# Antibody mutations at the surface of a PqqD family chaperone

The target is a PqqD family peptide modification chaperone from a Bacteroidales bacterium.

Target sequence: MSRNTEKINLLNVIPLHDDLVVSSVSVEGNIILSYPRFRNRWMQKYLTPKKKNFYFTVELEKYGTMIWQLIDGQHTVADIMEQMLIEFKDEPQIEDRVLKYIIQLHKDKFIKLYSSIK

Starting antibody Fv, with its heavy (H:) and light (L:) chains each numbered sequentially: VH: DVQLQQSGAELVRPGASVKLSCKASGYTFTDYIVHWVKQTPVHGLEWIGAIDPKNGKTAYSQKFKGKATKTADKSSSTAYMELRSLTSEDSAVYYCTIRNPSEPESRYWGQGTLVTVSS VL: DIVMTQSPKSMSMSVGERVTLSCKASENVQNLFSWYQQKPEQSPKLLIYGAKRRATGVPDRFTGSGSATDFTLTLSSVQAEDLADYYCGQQKGPQMTFGAGTKLELK

Predicted complex (target, then binder):
Amino acid sequence: MSRNTEKINLLNVIPLHDDLVVSSVSVEGNIILSYPRFRNRWMQKYLTPKKKNFYFTVELEKYGTMIWQLIDGQHTVADIMEQMLIEFKDEPQIEDRVLKYIIQLHKDKFIKLYSSIK
Amino acid sequence: DVQLQQSGAELVRPGASVKLSCKASGYTFTDYIVHWVKQTPVHGLEWIGAIDPKNGKTAYSQKFKGKATKTADKSSSTAYMELRSLTSEDSAVYYCTIRNPSEPESRYWGQGTLVTVSS
Amino acid sequence: DIVMTQSPKSMSMSVGERVTLSCKASENVQNLFSWYQQKPEQSPKLLIYGAKRRATGVPDRFTGSGSATDFTLTLSSVQAEDLADYYCGQQKGPQMTFGAGTKLELK
Repeated sequence: MSRNTEKINLLNVIPLHDDLVVSSVSVEGNIILSYPRFRNRWMQKYLTPKKKNFYFTVELEKYGTMIWQLIDGQHTVADIMEQMLIEFKDEPQIEDRVLKYIIQLHKDKFIKLYSSIK
Repeated sequence: DVQLQQSGAELVRPGASVKLSCKASGYTFTDYIVHWVKQTPVHGLEWIGAIDPKNGKTAYSQKFKGKATKTADKSSSTAYMELRSLTSEDSAVYYCTIRNPSEPESRYWGQGTLVTVSS
Repeated sequence: DIVMTQSPKSMSMSVGERVTLSCKASENVQNLFSWYQQKPEQSPKLLIYGAKRRATGVPDRFTGSGSATDFTLTLSSVQAEDLADYYCGQQKGPQMTFGAGTKLELK
């Protein structure tokens, strides 16, 4: 019940990529997210080793990759879910998996969420 | 310092094959995806394909499928690209260039290998 | 394939002038977009990645802007060492594509 209320509220938001996250693509076509060790620009510049890994990375699998690519500031979570259902209709629990992905992306500060007030 | 040392210039006859190398130093070879790029005055920069040395997975431009084959040797930190059935259209400078997501601005390029296909 | 269209093909400039180079993608590439500089007899060098992020060592007179399909590279005050060919490139998928380049020449 509390979870269902959160699901409905989330469906109406519009996700957008966080400005501090850099994306790239693997040879398989999967998105790789790179985010700075320090979110503060001064600390990132002066405290991160110059010749070592400046960024933490996460490679998204095919579901996360498609979700990430649909996050463009134009799609609501509901819009993303609809397209994921079309692409992966044979996959079990795809709706719940899409919501979990978006919640995790937001929790990890890879995305920002905006109201869908039109 | 990161360095990509490419093999020397090649002069080859039509129909032959050539194998180009790109030797890496100054970084962990398996952390970087190796890309190959062709440059000609007419077509500019054209992507050929990529290889992930960590797992051997590859991607190819549709134009270069069947023309190019990429491999990587972890023990020597060297990427290879073989071009087969050469024609004059294959005469170009070929670059290797690398990508590492944990160092997004680290996009080093080799010095290029000139391949000349003479008839 | 995603086509990258650069303009102009070339331009002649005096040192100190402001220059704006354009690159348009045939489809939305988000910010998976870069600018490169290539001087004669040299390999390409990364200037801008993520559409607007300067690579280490690139002077702050270089500014990248834009997103999605329309991108610009601005030089606020061209220096003699900036005379080169400039290429845009995208990598939205495993494939990279590049623009045809813009040649920046001294007037």

All structures and binding effects described here are computed predictions, not laboratory measurements.

## CDR-H2 and CDR-L1

What does H:T58V, which exchanges a hydroxyl for a methyl group in CDR-H2, do to the starting design?

Result: The candidate scores about level with the starting design, which remains the template, the best design so far and the one each new mutation is made on. H:Thr58 only grazes target Val27, and valine does the same. The side chain probably makes too little contact for its polarity to matter.

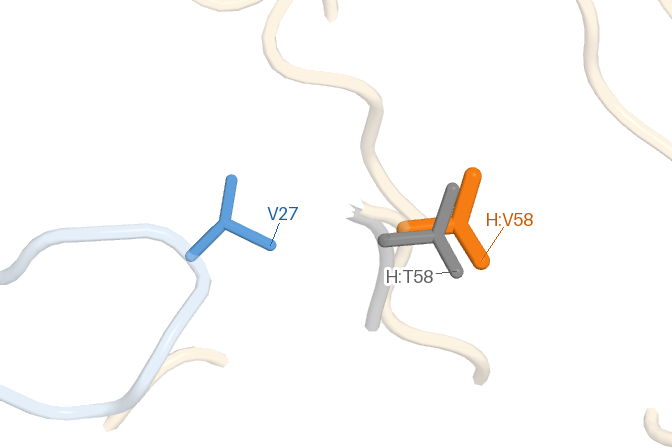
H:T58V beside target Val27, with the old side chain in gray, the new one in orange and the target residue in blue. In every panel, a dashed line is a polar contact in that particular model; the discussion ignores those that don't recur across predictions.

How does L:L32E, which puts a negative charge in CDR-L1, fare?

Result: It roughly ties with the template and is not kept. L:Leu32 rests against target Ser23, whereas glutamate hardly meets it, and the antibody shifts on the target. H:Pro101 loses its packing against target Ile32 and its backbone hydrogen bond to Ser34, and H:Ser102 stops packing against target Asn53. In exchange, H:Asp31 hydrogen-bonds to target Asn53 and H:Glu105 settles against target Val22. These gains and losses may cancel.

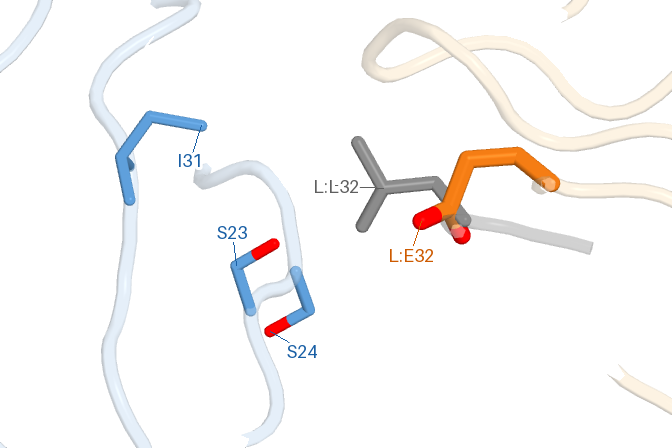
L:L32E with target Ser23, Ser24 and Ile31.

What happens when H:D52Y places an aromatic ring in CDR-H2?

Result: This candidate scores below the template. H:Asp52 lies against target Val27, but tyrosine, although larger, makes only glancing contact with it. A rigid ring may be unable to fit where the short acidic side chain sits, so the aspartate stays.

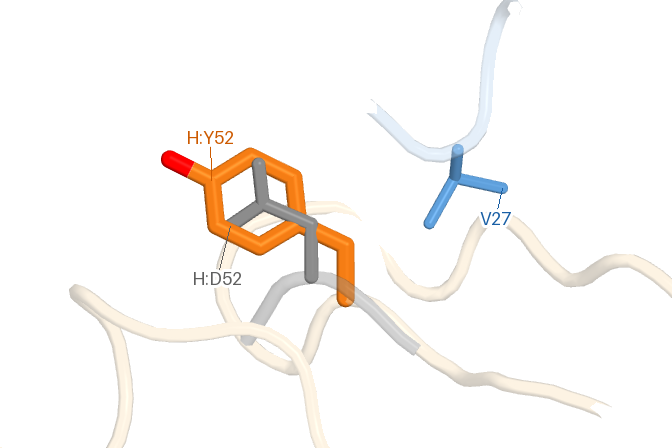
H:D52Y next to target Val27.

## The heavy-chain loops

What is the effect of H:R99I, from arginine to isoleucine in CDR-H3?

Result: The candidate scores above the template and replaces it, so H:Ile99 is carried forward. Neither residue has a consistent contact with the target, and elsewhere H:Ser102 loses its packing against target Asn53. The contacts do not explain the gain. Removing a long, charged side chain from the base of CDR-H3 might influence the shape of the loop, but that is conjecture.

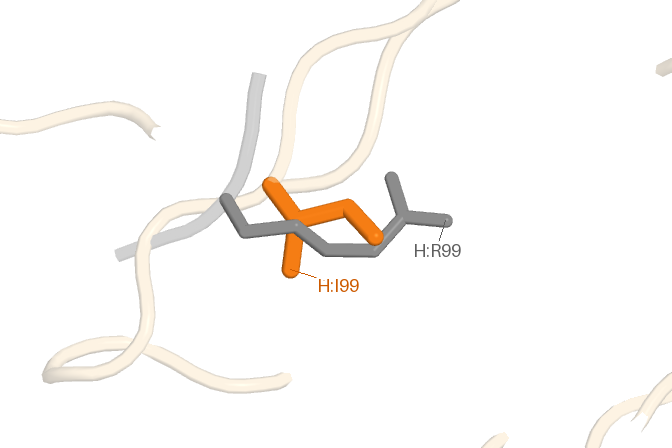
H:R99I, with no target residue near enough to be drawn.

How does the design respond to H:A59S, which adds a hydroxyl in CDR-H2?

Result: It scores below the template, and alanine stays. Both H:Ala59 and the serine merely brush target Val27, while L:Gln91 gains packing against target Val25. Nothing in these contacts clearly accounts for the drop, though a hydroxyl with no hydrogen-bond partner on the target could be unfavorable beside a nonpolar valine.

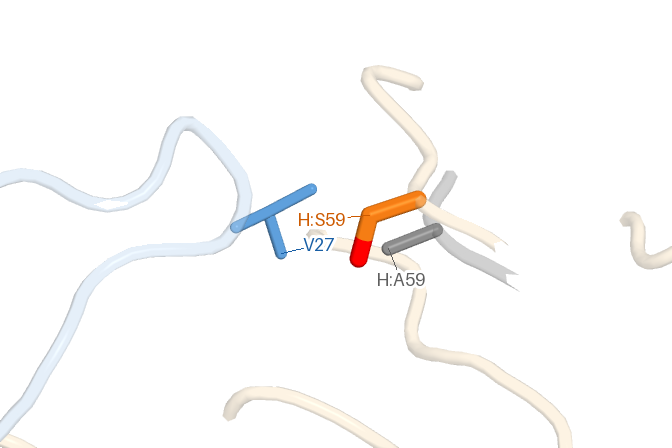
H:A59S near target Val27.

What follows from H:P101I, which replaces a CDR-H3 proline with isoleucine?

Result: The mutation puts the candidate below the template. H:Pro101 sits against target Ile32, and its backbone hydrogen-bonds to target Ser24. Isoleucine gives up those contacts and leans on target Thr57 instead. The proline ring restricts the backbone, which plausibly holds the loop in a shape suited to these target strands.

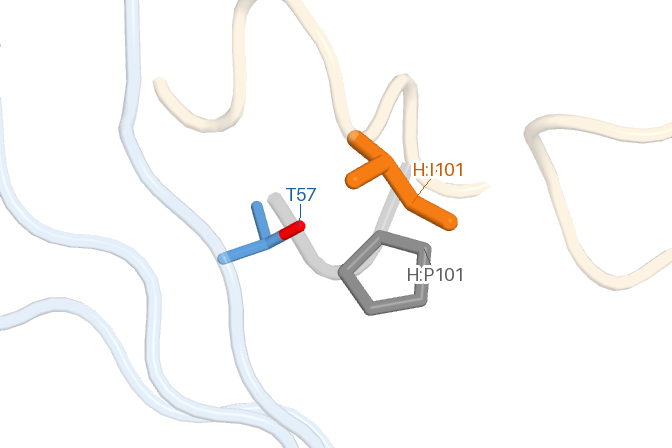
H:P101I with target Thr57, the old binder overlaid on the new pose.

## CDR-L1 and CDR-H3

What does removing a CDR-L1 side chain through L:N31G do?

Result: The score is essentially unchanged, and the template stands. L:Asn31 forms a hydrogen bond to target Ser23, while glycine has no lasting contact with the target. That bond appears to contribute little, as can happen when water serves polar groups equally well.

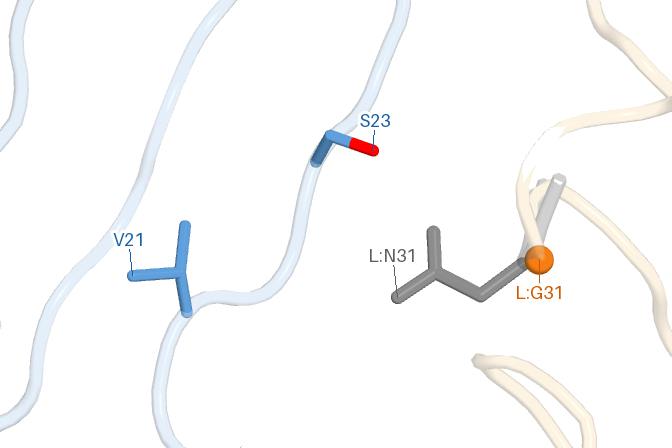
L:N31G with target Val21 and Ser23.

How does L:Q30Y, trading an amide for an aromatic ring in CDR-L1, compare?

Result: It scores below the template. L:Gln30 lies against target Gln69 and hydrogen-bonds to the backbone of Trp68 and Gln69 in a target helix. Tyrosine packs against target Gln69 and Leu70 without those bonds, and the antibody moves.

In the new pose, H:Asp31 hydrogen-bonds to target Asn53, L:Asn31 meets target Asp72 and L:Leu32 meets target Gln69. However, packing is lost between H:Ile33 and target Ser26, and between H:Lys57 and target Glu28. The glutamine amide seems to act as an anchor that the new contacts cannot replace.

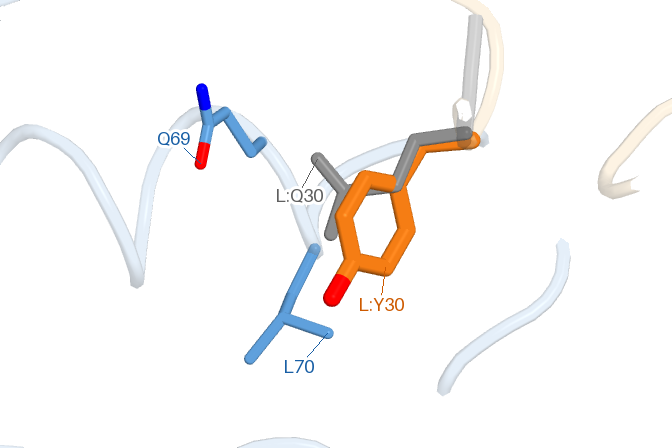
L:Q30Y with target Gln69 and Leu70, the old binder overlaid on the new pose.

What happens when H:P101W puts tryptophan in place of the CDR-H3 proline?

Result: The candidate scores far below the template. Like H:Pro101, tryptophan packs against target Ile32. It also lies against and hydrogen-bonds to target Ser24, and its backbone bonds to target Ser34 where the proline backbone bonds to Ser24. These contacts alone do not explain so large a fall. Since isoleucine also loses here, the likely common cause is the loss of proline's compact, constrained shape, perhaps made worse by the bulk of tryptophan.

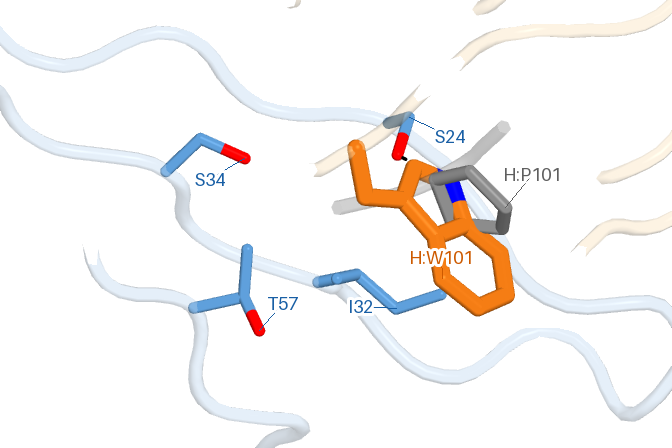
H:P101W among target Ser24, Ile32, Ser34 and Thr57.

## The light-chain loops

What comes of L:R53I, from arginine to isoleucine in CDR-L2?

Result: The score falls below the template's. L:Arg53 packs against target Val22 and hydrogen-bonds to the backbone of Asp19 and Leu20 in a target loop. Isoleucine only skims target Val22 and Arg41. Arginine probably suits this site because its long stem can lie along the valine while its tip donates hydrogen bonds, which the shorter, nonpolar side chain cannot do.

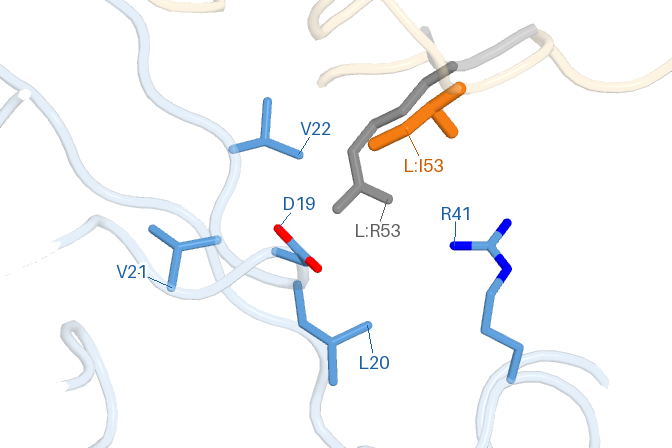
L:R53I with target Asp19, Leu20, Val21, Val22 and Arg41.

Where does L:P94V, from proline to valine in CDR-L3, leave the design?

Result: It scores below the template, so proline is retained. L:Pro94 and the valine both pack against target Val27, leaving no change in contacts to explain the loss. Proline may help by fixing the shape of the loop.

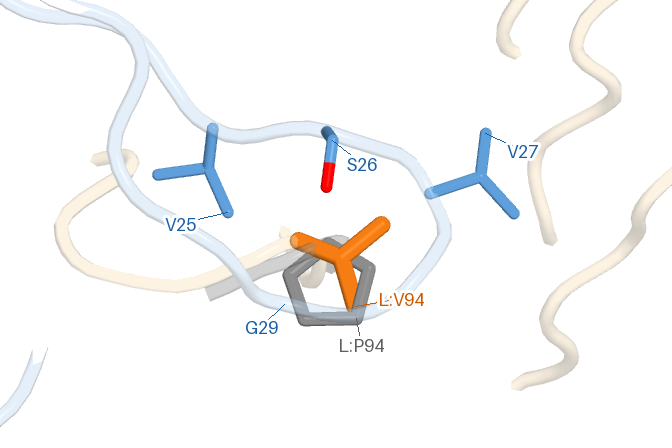
L:P94V with target Val25, Ser26, Val27 and Gly29.

What does L:L32I, which moves the branch point of a CDR-L1 side chain, change?

Result: This candidate scores above the template and takes its place, adding L:Ile32 to H:Ile99. Leucine packs against target Ser23, Ser24 and Val25, but isoleucine only against Ser23, so broader contact is not the reason. Branching nearer the backbone might steady the loop or improve its fit. Because glutamate ties with leucine on the earlier template, shape is a more plausible explanation than nonpolar character alone.

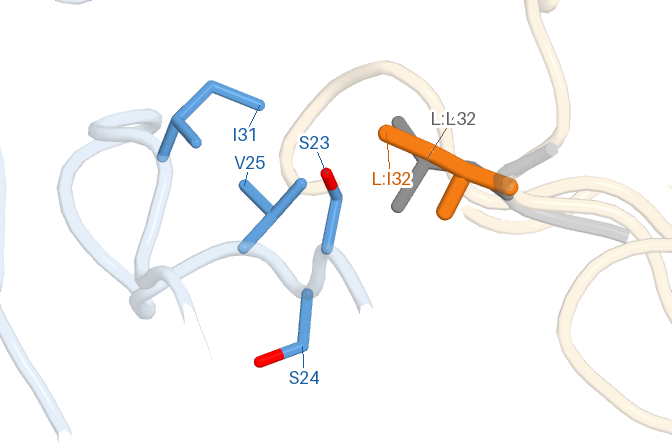
L:L32I with target Ser23, Ser24, Val25 and Ile31.

## CDR-H2 and the base of CDR-L1

How does H:T58V behave on a template carrying H:Ile99 and L:Ile32?

Result: It again scores about even with the template and is left out. Here H:Thr58 has no persistent contact with the target, and valine just reaches target Val27. On both backgrounds, the choice between these similarly shaped residues seems unimportant.

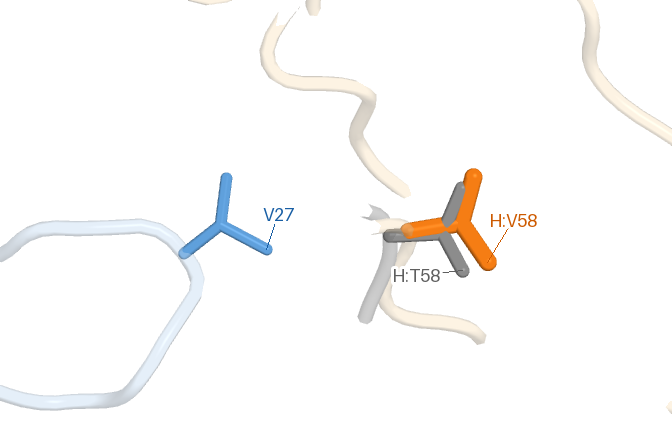
H:T58V alongside target Val27.

What is the outcome of L:F33V, which shrinks an aromatic residue in CDR-L1?

Result: Candidate and template score much alike, and phenylalanine stays. Neither L:Phe33 nor the valine engages the target consistently, which may be why the change in size has so little effect on predicted binding.

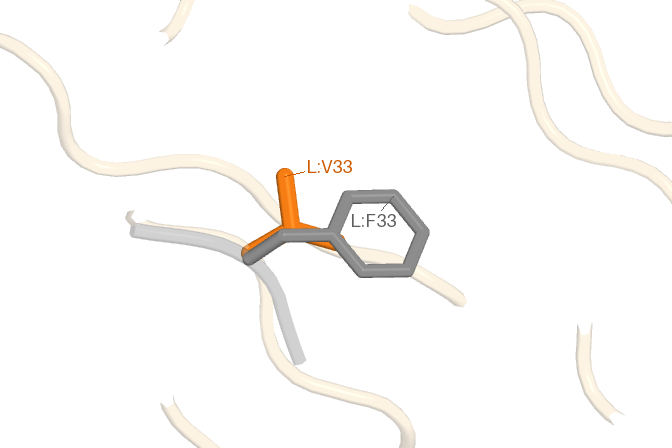
L:F33V, with no target residue close enough to show.

What happens when H:D52E lengthens the CDR-H2 aspartate by a methylene group?

Result: The candidate scores above the template and becomes the new one. H:Glu52 keeps the packing that aspartate makes against target Val27 and adds a hydrogen bond to that residue's backbone, although H:Ile33 no longer packs against it. The extra reach probably brings the carboxylate within bonding distance. Given the loss with tyrosine, the benefit seems to come from a flexible, well-placed acceptor rather than from size.

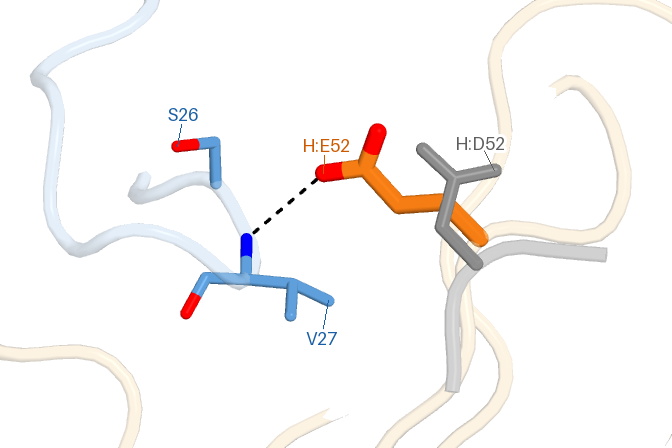
H:D52E with target Ser26 and Val27.

## The whole interface

The best design overall carries H:D52E, H:R99I and L:L32I. It scores far above the starting design, and its interface is predicted with confidence.

Final sequence: VH: DVQLQQSGAELVRPGASVKLSCKASGYTFTDYIVHWVKQTPVHGLEWIGAIEPKNGKTAYSQKFKGKATKTADKSSSTAYMELRSLTSEDSAVYYCTIINPSEPESRYWGQGTLVTVSS VL: DIVMTQSPKSMSMSVGERVTLSCKASENVQNIFSWYQQKPEQSPKLLIYGAKRRATGVPDRFTGSGSATDFTLTLSSVQAEDLADYYCGQQKGPQMTFGAGTKLELK

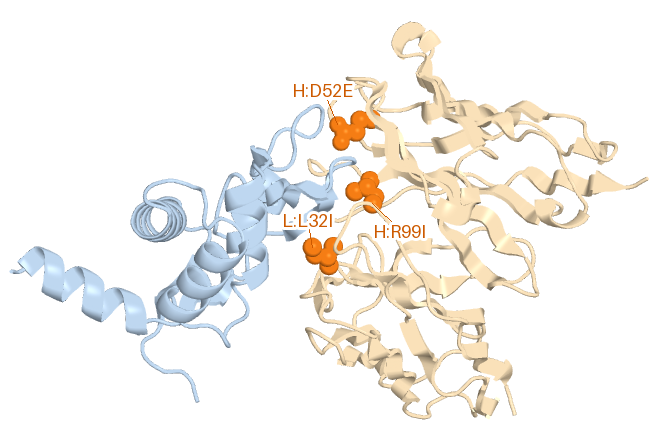
The final complex, with the target in pale blue, the binder in pale orange and the side chains that differ from the start as orange spheres.

What does this target want from a binder?

The predictions favor long polar side chains that reach the target's backbone while packing against it. H:Glu52 does this at target Val27, L:Gln30 at target Gln69, and L:Arg53 by bonding to target Asp19 while resting on Val22. They also favor proline at H:101, against target Ile32 and Thr57 with a backbone bond to Ser34, and at L:94, against target Val27 and Gly29. Isoleucine is preferred at L:32, beside target Ser23, and at H:99, where its benefit appears indirect.

Other positions support the modelled interface but are untested by mutation. H:Lys57 forms a salt bridge with target Glu28, L:Tyr49 and H:Pro104 cover target Val22, and the stretch from H:Ser102 to H:Glu105 engages target Phe54 and Tyr55.

The predictions argue against tyrosine at H:52 or L:30, isoleucine at L:53, serine at H:59, and branched or bulky replacements for H:Pro101 and L:Pro94. They are largely indifferent to the mutations tried at H:58, L:31 and L:33. Overall, they favor well-placed hydrogen bonds to the target's backbone and compact, constrained loop residues over added bulk.